The target was an inhibitor I9 domain-containing protein from Rhizobiaceae.

Target sequence: MKSLYYSIVVDETHLTQTNSIAEAASARGFEVRQVVSEIGAIFGCADQATLERLQQIPGVEEIRPCEDFQLPTFDPSTPQ

Starting antibody Fv, numbered sequentially along each chain: VH: QVQLVQSGAEVKKPGSSVKVSCKTSGGSFSSYGYNWVRQAPGQGPEWMGRVILIFDTINYAQKFQGRITITADKSTSTAYMELSSLTSEDTAIYYCARTLRPLSISKLPYWGQGTLVTVSS VL: QSVLTQPPSASGTPGQRVTISCSGSSSNIRFQSVNWYQHLPGTAPKLLMSSNRPSPSGVPARFSGSKSGTSASLAISGLRSEDEADYYCASYDSSLRADVFGGGTKLTVL

This is the structural model for those sequences.
Amino acid sequence: MKSLYYSIVVDETHLTQTNSIAEAASARGFEVRQVVSEIGAIFGCADQATLERLQQIPGVEEIRPCEDFQLPTFDPSTPQ
Amino acid sequence: QVQLVQSGAEVKKPGSSVKVSCKTSGGSFSSYGYNWVRQAPGQGPEWMGRVILIFDTINYAQKFQGRITITADKSTSTAYMELSSLTSEDTAIYYCARTLRPLSISKLPYWGQGTLVTVSS
Amino acid sequence: QSVLTQPPSASGTPGQRVTISCSGSSSNIRFQSVNWYQHLPGTAPKLLMSSNRPSPSGVPARFSGSKSGTSASLAISGLRSEDEADYYCASYDSSLRADVFGGGTKLTVL
């Protein structure tokens, strides 16, 4: 299996569209696990073929392996 | 208005350590990542490591693992990089650089002025 | 030995268009932003471009960036004498878990 955890980084001009980008990513095979719209982050799982499709979504700045971020511990904006 | 001000140039002996400071202003210190990049004479820039304060994570380039320590002091808004076991190959200008956004950790629009570290053999 | 490969030099005359290439791999450029820096001696590097997006600090419109597959390009149209500098591409590399830079391109304006 080649499905790994990734973060989709939304560019600064599309931050308000982060939830729409997450939906577009899901439609292309991204298994969305968490959306942090305040910073333009969409965390989830994908295989290699999915990564290629995700790059076509307007507003996706980069797709980064989650080894650089702790999932699911990042959510400082979630109300408690 | 973001500013990164680094400590002054240093001359070090082989085998010693250097600690470079990077004091920041113009934003919330804890919201960003702070990267360290060096450039030796006649060479391209070399990324050394970063701290990402919002995630409490530190990453080091494998080349420096074991001799580099990156820290941050939130009370003074200052990031630090310490490099030990210096050799003449470590002679370079050392830069700190801040990210644009919390998650764009490799996009570096804000740089310090650089700190020349000379290791005399 | 740079992970990202750039030509060591480029040149043009004022008014020309010059393109600087950056060659990488599927572990870097393909899925990550490519950042371009202009470096003048005695100063810190200046971020020009992140893939096709100019730096928020302001960059003349004659600078543009693009990437395709594992390669990226920085283009400078209407070349001016003040564009004479070193230019570096950079990207995150997932295999090394590190940011990587190209070896740089020295641009000469003739």
């Amino acid at each position: 299996m080649k499905s790994l955890y990734y973060s989709i980084v939304v560019d600064e001009t599309h931050l308000t569209q982060t939830n729409s980008i997450a939906e577009a990513a899901s439609a292309r095979g991204f298994e969305v696990r968490q959306v942090v719209s305040e910073i333009g982050a969409i965390f989830g799982c994908a295989d290699q073929a999915t990564l290629e499709r995700l790059q076509q979504i307007p507003g996706v700045e980069e797709i980064r392996p989650c080894e650089d971020f702790q999932l699911p511990t990042f959510d400082p904006s979630t109300p408690q | 208005q973001v500013q990164l001000v680094q400590s002054g140039a240093e001359v070090k002996k082989p085998g010693s350590s250097v600690k470079v400071s990077c004091k920041t202003s113009g934003g919330s210190f804890s919201s960003y990542g702070y990267n360290w990049v060096r450039q030796a004479p006649g060479q391209g820039p070399e990324w050394m490591g970063r701290v990402i304060l919002i995630f409490d994570t530190i990453n080091y380039a494998q080349k420096f693992q074991g001799r580099i320590t990156i820290t941050a002091d939130k009370s003074t808004s200052t990031a630090y990089m310490e490099l030990s076991s210096l050799t003449s190959e470590d002679t370079a200008i050392y830069y700190c650089a801040r990210t644009l956004r919390p998650l764009s950790i490799s996009k570096l629009p804000y740089w310090g002025q650089g700190t020349l570290v000379t290791v005399s053999s | 030995q740079s992970v990202l490969t750039q030509p060591p030099s480029a040149s043009g005359t004022p008014g020309q268009r010059v393109t600087i290439s950056c060659s990488g791999s599927s572990s870097n450029i393909r899925f990550q932003s490519v950042n371009w820096y202009q470096h003048l001696p005695g100063t810190a590097p200046k971020l020009l471009m992140s893939s096709n997006r100019p730096s928020p600090s302001g960059v003349p419109a004659r600078f543009s960036g693009s990437k395709s597959g594992t390669s990226a390009s920085l283009a400078i149209s209407g070349l001016r004498s003040e564009d004479e500098a070193d230019y570096y591409c950079a990207s995150y590399d997932s295999s090394l878990r590190a940011d990587v830079f190209g070896g740089g391109t020295k641009l000469t304006v003739l």

All structures and outcomes here were computed rather than measured, and real binding may differ.

## Design 1: VL Y92->F

Predicted binding was essentially unchanged by VL Y92->F. The tyrosine, in CDR-L3, had rested against target R64 and hydrogen-bonded to D68. Phenylalanine lacks the hydroxyl for that bond but still lay against target R64, P65 and D68, which suggests the hydroxyl added little. The starting design remained the incumbent, the best so far and the base for the next swap.

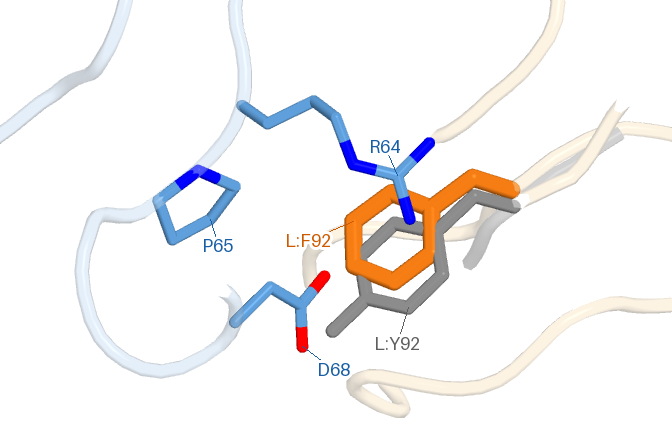
VL Y92->F, with the old side chain in gray, the new one in orange and target R64, P65 and D68 in blue. The close-ups each come from a single predicted structure, whose polar contacts are dashed; only those that persist from model to model count as bonds in the text.

## Design 2: VH R101->G / VL R30->D

The pair VH R101->G / VL R30->D came out behind in the prediction. Both arginines had formed salt bridges, VH R101 in CDR-H3 with target E61 and VL R30 in CDR-L1 with target E52. The new complex could not be modelled reliably. An aspartate facing E52 would plausibly be repelled, though this design alone could not separate the two swaps.

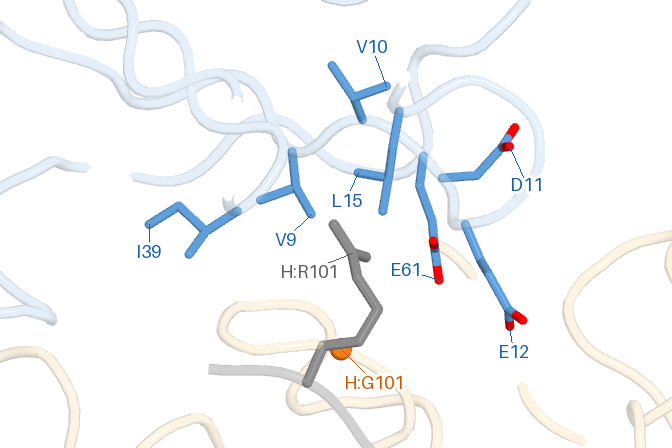
VH R101->G, shown with target V10, I39 and E61.

## Design 3: VH S106->G / VL R53->Y

With VH S106->G / VL R53->Y, the antibody was predicted to bind more weakly. VH S106 in CDR-H3 had hydrogen-bonded to target R64, and VL R53 in CDR-L2 had paired with target D11. Glycine has no hydroxyl and tyrosine no positive charge, so either loss could have mattered, but the modelled arrangement was too uncertain to show new contacts.

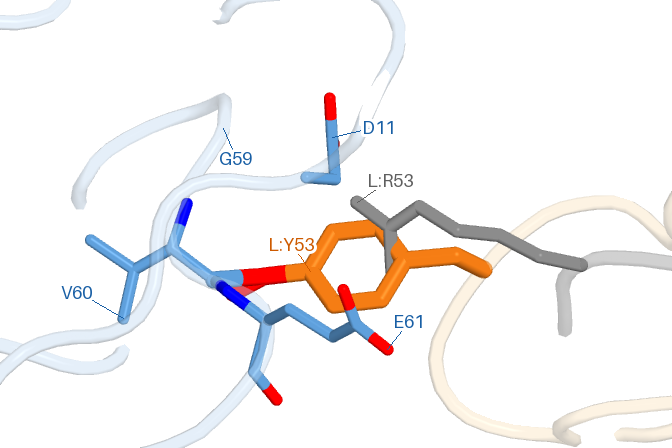
VL R53->Y, shown with target D11, V60 and E61.

## Design 4: VH R101->G / VL R30->K

Combining VH R101->G / VL R30->K left predicted binding about level, and the incumbent stayed. Lysine preserved the salt bridge to target E52 and the backbone hydrogen bond to Q55. Glycine gave up the arginine's bonds to target V10, I39 and E61, but VH K107 picked up E61. Since design 2 shared this glycine, its setback pointed to the acid at VL 30.

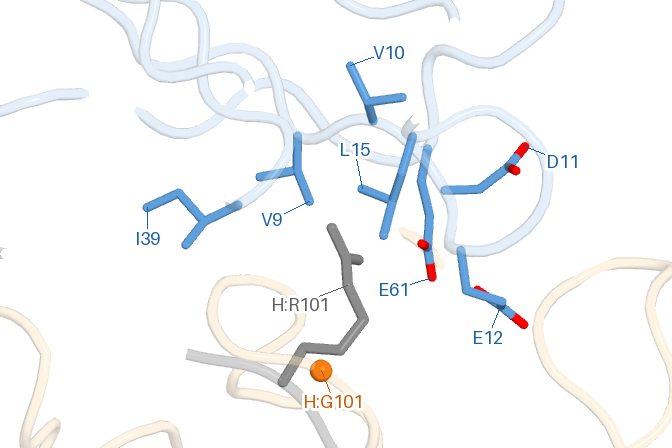
VH R101->G, with target V10, E12, I39 and E61 nearby.

## Design 5: VH L103->D

VH L103->D was computed to be unfavorable. This CDR-H3 leucine had nestled against target V9, A41 and F69, a nonpolar patch. Aspartate touched target I39 and A41 and made a backbone hydrogen bond to R64, while VH R101 and S104 lost their bonds to target E61. New hydrogen bonds apparently did not repay the cost of putting a charge on a greasy surface.

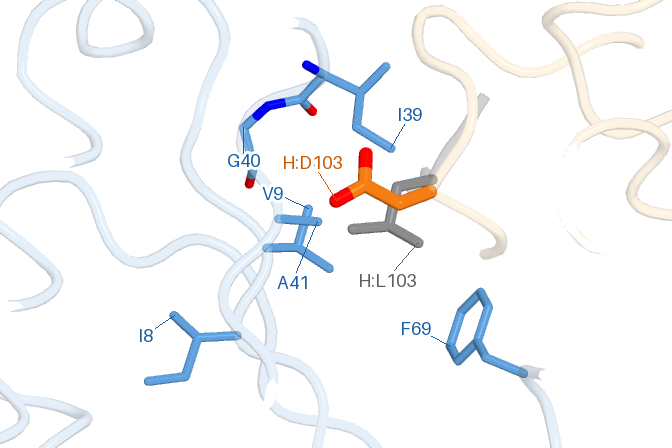
VH L103->D beside target V9, I39, A41 and F69.

## Design 6: VH I105->A / VL Q32->G

The double swap VH I105->A / VL Q32->G came out ahead in the prediction and became the incumbent. In CDR-H3, alanine kept the isoleucine's contact with target R64 but not with F69. In CDR-L1, glycine lost the glutamine's hydrogen bond to the backbone of target I63 and only grazed E61 and E62.

Nearby, VH L100 reached target E12, and VH L103 traded target V9 and A41 for F43 and a backbone hydrogen bond to R64. Smaller side chains may have let the loops settle differently, although neither swap could be credited alone.

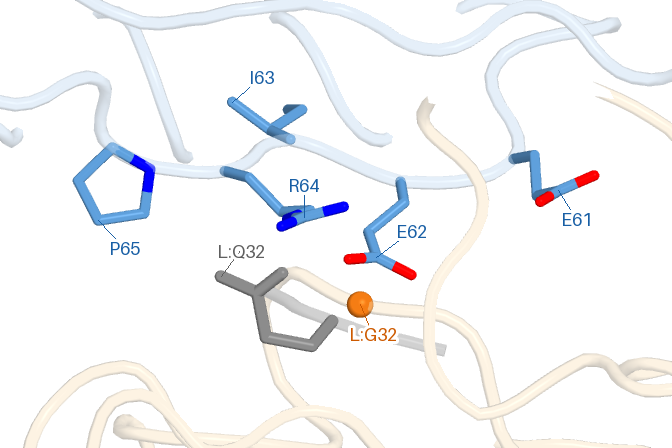
VL Q32->G alongside the target stretch from E61 to P65.

## Design 7: VH S31->A / VL S33->Y

Predicted binding was sharply reduced by VH S31->A / VL S33->Y. VH 31, in CDR-H1, had no consistent contact before or after. VL S33 had lain against target E61, bonded backbone to backbone, whereas tyrosine leaned on E62. The contacts just gained by VH L100 and L103 also vanished. A bulky ring in a tight spot was the likelier cause, though it was not tested alone.

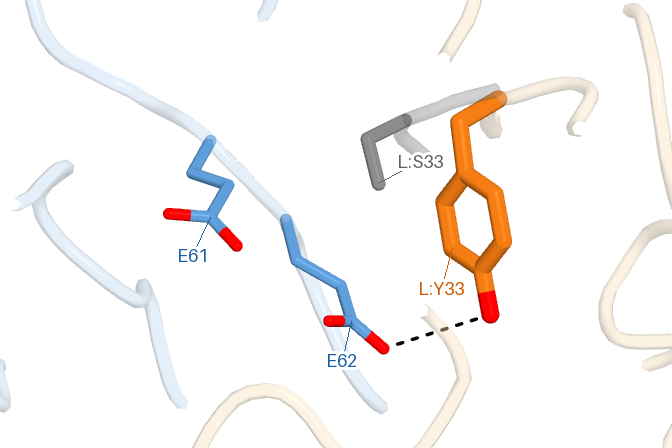
VL S33->Y next to target E61 and E62.

## Design 8: VH L103->M

The antibody carrying VH L103->M was predicted to bind more tightly and took over as incumbent. Leucine had touched target F43, with a backbone hydrogen bond to R64. Methionine dropped that bond but spread across target V9, I39, A41 and F43, and VH R101 regained a bond to the I39 backbone. The longer, flexible side chain probably fitted this nonpolar patch more fully.

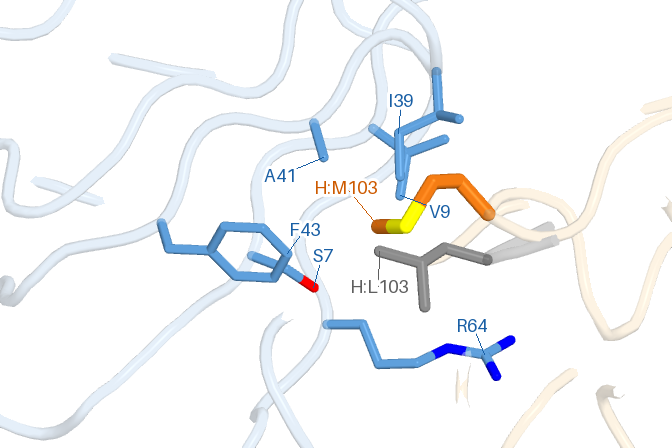
VH L103->M with target V9, I39, A41 and F43.

## Design 9: VH F55->Y / VH R101->K

Together, VH F55->Y / VH R101->K fell behind the incumbent in the prediction. In CDR-H2, tyrosine touched target I39 and P72 just as phenylalanine had. Lysine kept the salt bridge to target E61 but lost the hydrogen bonds to the V10 and I39 backbones. Design 4 had shed those bonds without a clear penalty, so the contacts did not fully explain this result.

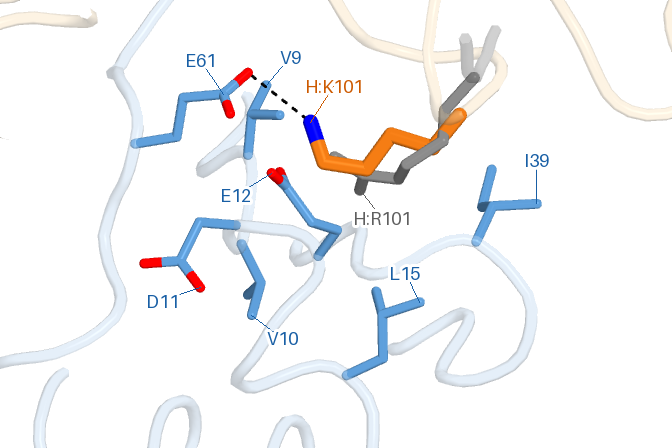
VH R101->K among target V10, D11, E12, I39 and E61.

## Design 10: VH S106->N

VH S106->N reduced predicted binding. Serine had hydrogen-bonded to target R64, while asparagine merely brushed E62. Elsewhere, VL F31 lost touch with target Q48, and VL R53 gained a salt bridge to E12. Asparagine is also polar, so the serine's short reach and geometry were probably what suited this spot.

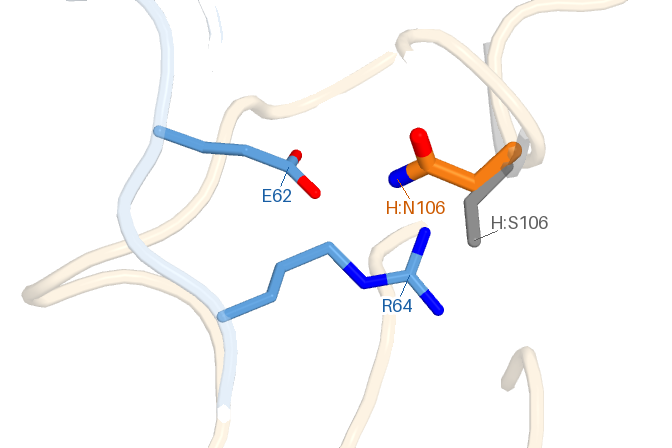
VH S106->N near target E62 and R64.

## Design 11: VL F31->R

Weaker binding was predicted for VL F31->R. The CDR-L1 phenylalanine had covered Q48, L51, E52 and Q55 along a target helix. Arginine retained the backbone bond to target I63 and hydrogen-bonded to Q48, but the broad contact disappeared. Despite its acidic E52, this helix face seemed to prefer a flat, nonpolar ring to a positive charge.

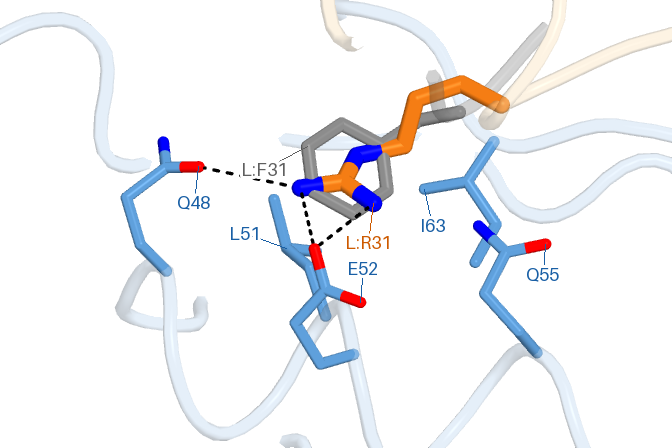
VL F31->R with target Q48, L51, E52, Q55 and I63.

## Design 12: VL S33->A / VL R53->L

Predicted binding improved with VL S33->A / VL R53->L, and both swaps joined the incumbent. Alanine lost the serine's hydrogen bonds with target E61 and E62, keeping only a light touch. Leucine gave up the arginine's salt bridge to target D11 and its bond to the V60 backbone, and instead lay along D11, E12 and T13. Exposed polar bonds compete with water, so a snug fit may have been worth more, but the two contributions were not separated.

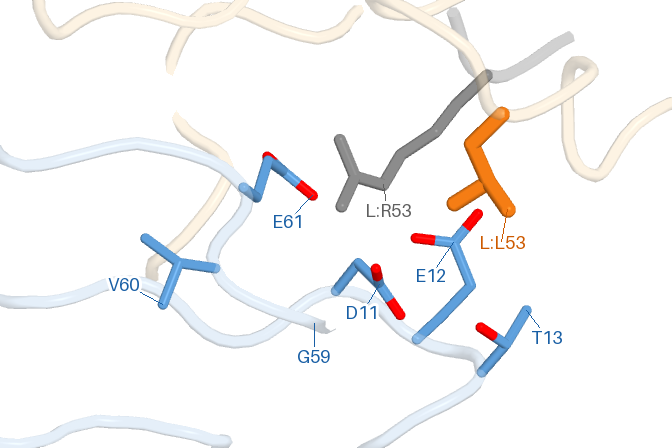
VL R53->L with target D11, E12, T13 and V60.

## Design 13: VH F55->E

The swap VH F55->E came out behind in the prediction. Phenylalanine had sat against target I39 and F74. Glutamate left both for a salt bridge with target R64 and a contact with F69. The new charge pair apparently could not replace the ring's hydrophobic contacts.

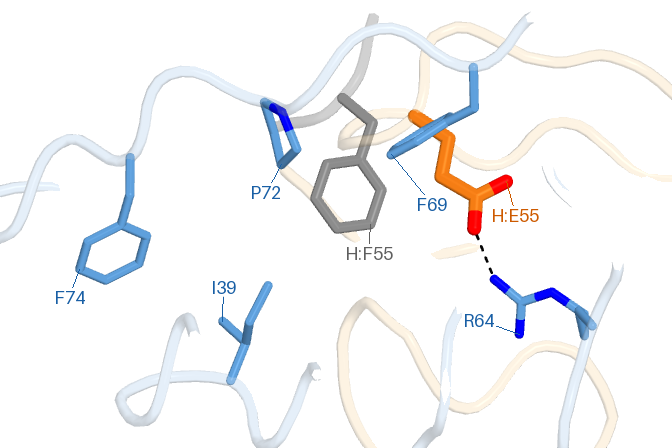
VH F55->E amid target I39, R64, F69 and F74.

## Design 14: VH M103->L / VL G32->S

The combination VH M103->L / VL G32->S was computed to be unfavorable. Leucine held on to target F43 and recovered its backbone bond to R64, but let go of V9, I39 and A41. Serine, like glycine, only skimmed the target, and VH S106 lost its bond to target R64. The result fitted the preference for methionine in design 8, though serine may have contributed.

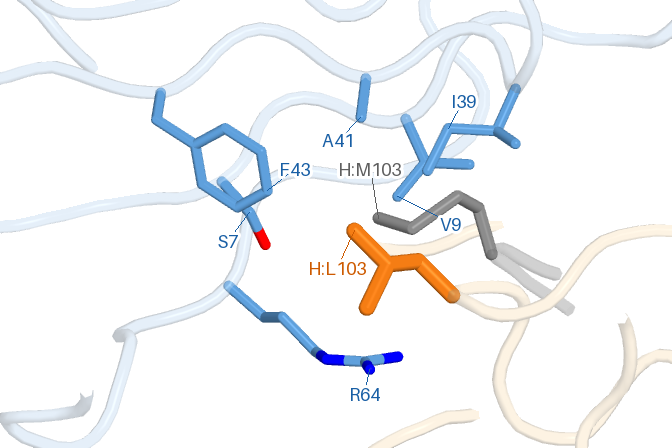
VH M103->L beside target V9, I39, A41, F43 and R64.

## Design 15: VH R101->L / VL L53->Q

VH R101->L / VL L53->Q made little difference to predicted binding, so the incumbent held. Leucine at VH 101 lost the bonds to target V10, I39 and E61 and rested on E12 and L15. Glutamine at VL 53 kept target D11 but not E12 or T13. The arginine again looked replaceable, although the swaps could have offset each other.

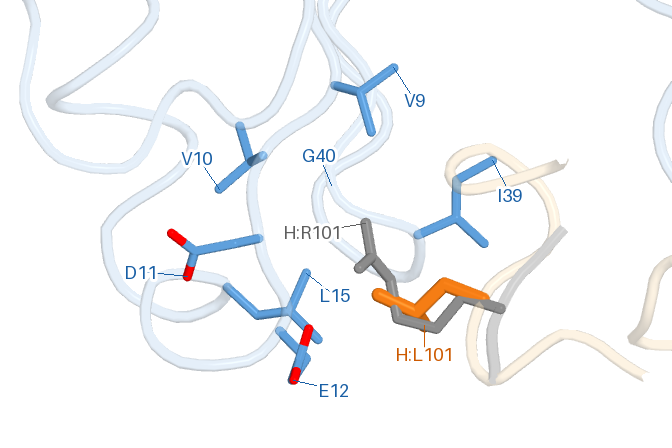
VH R101->L with target V10, E12, L15 and I39.

## What the predictions favored

Design 12 was the best overall, far ahead of the start in the prediction and with a confidently modelled interface. It carried VH L103->M / VH I105->A / VL Q32->G / VL S33->A / VL R53->L.

Final sequence: VH: QVQLVQSGAEVKKPGSSVKVSCKTSGGSFSSYGYNWVRQAPGQGPEWMGRVILIFDTINYAQKFQGRITITADKSTSTAYMELSSLTSEDTAIYYCARTLRPMSASKLPYWGQGTLVTVSS VL: QSVLTQPPSASGTPGQRVTISCSGSSSNIRFGAVNWYQHLPGTAPKLLMSSNLPSPSGVPARFSGSKSGTSASLAISGLRSEDEADYYCASYDSSLRADVFGGGTKLTVL

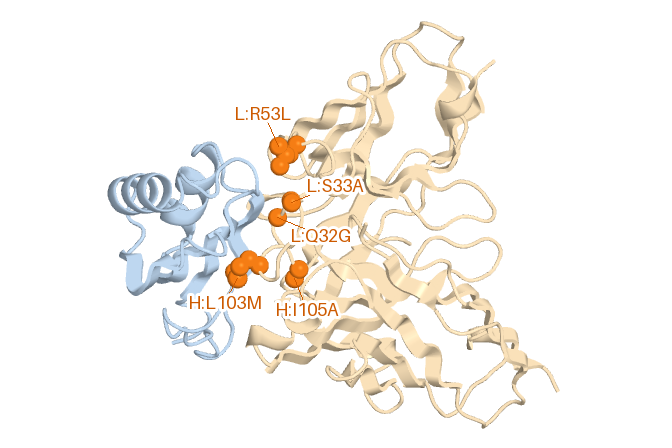
The final complex, with the target in pale blue, the antibody in pale orange and the changed side chains as orange spheres.

The predictions favored nonpolar anchors: methionine at VH 103 across target V9, I39, A41 and F43, phenylalanine at VL 31 on the helix from Q48 to Q55, and phenylalanine at VH 55 against I39 and F74. Among polar contacts, they favored serine at VH 106 for target R64 and either arginine or lysine at VL 30 for target E52.

Small residues at VH 105, VL 32 and VL 33, and leucine at VL 53, were also favored, though only paired swaps supported them. The VL Y92 hydroxyl and, less certainly, VH R101 appeared dispensable despite their bonds.

The choices to avoid, on these predictions, were acids at VH 55, VH 103 or VL 30, arginine at VL 31, asparagine at VH 106 and probably a bulky ring at VL 33.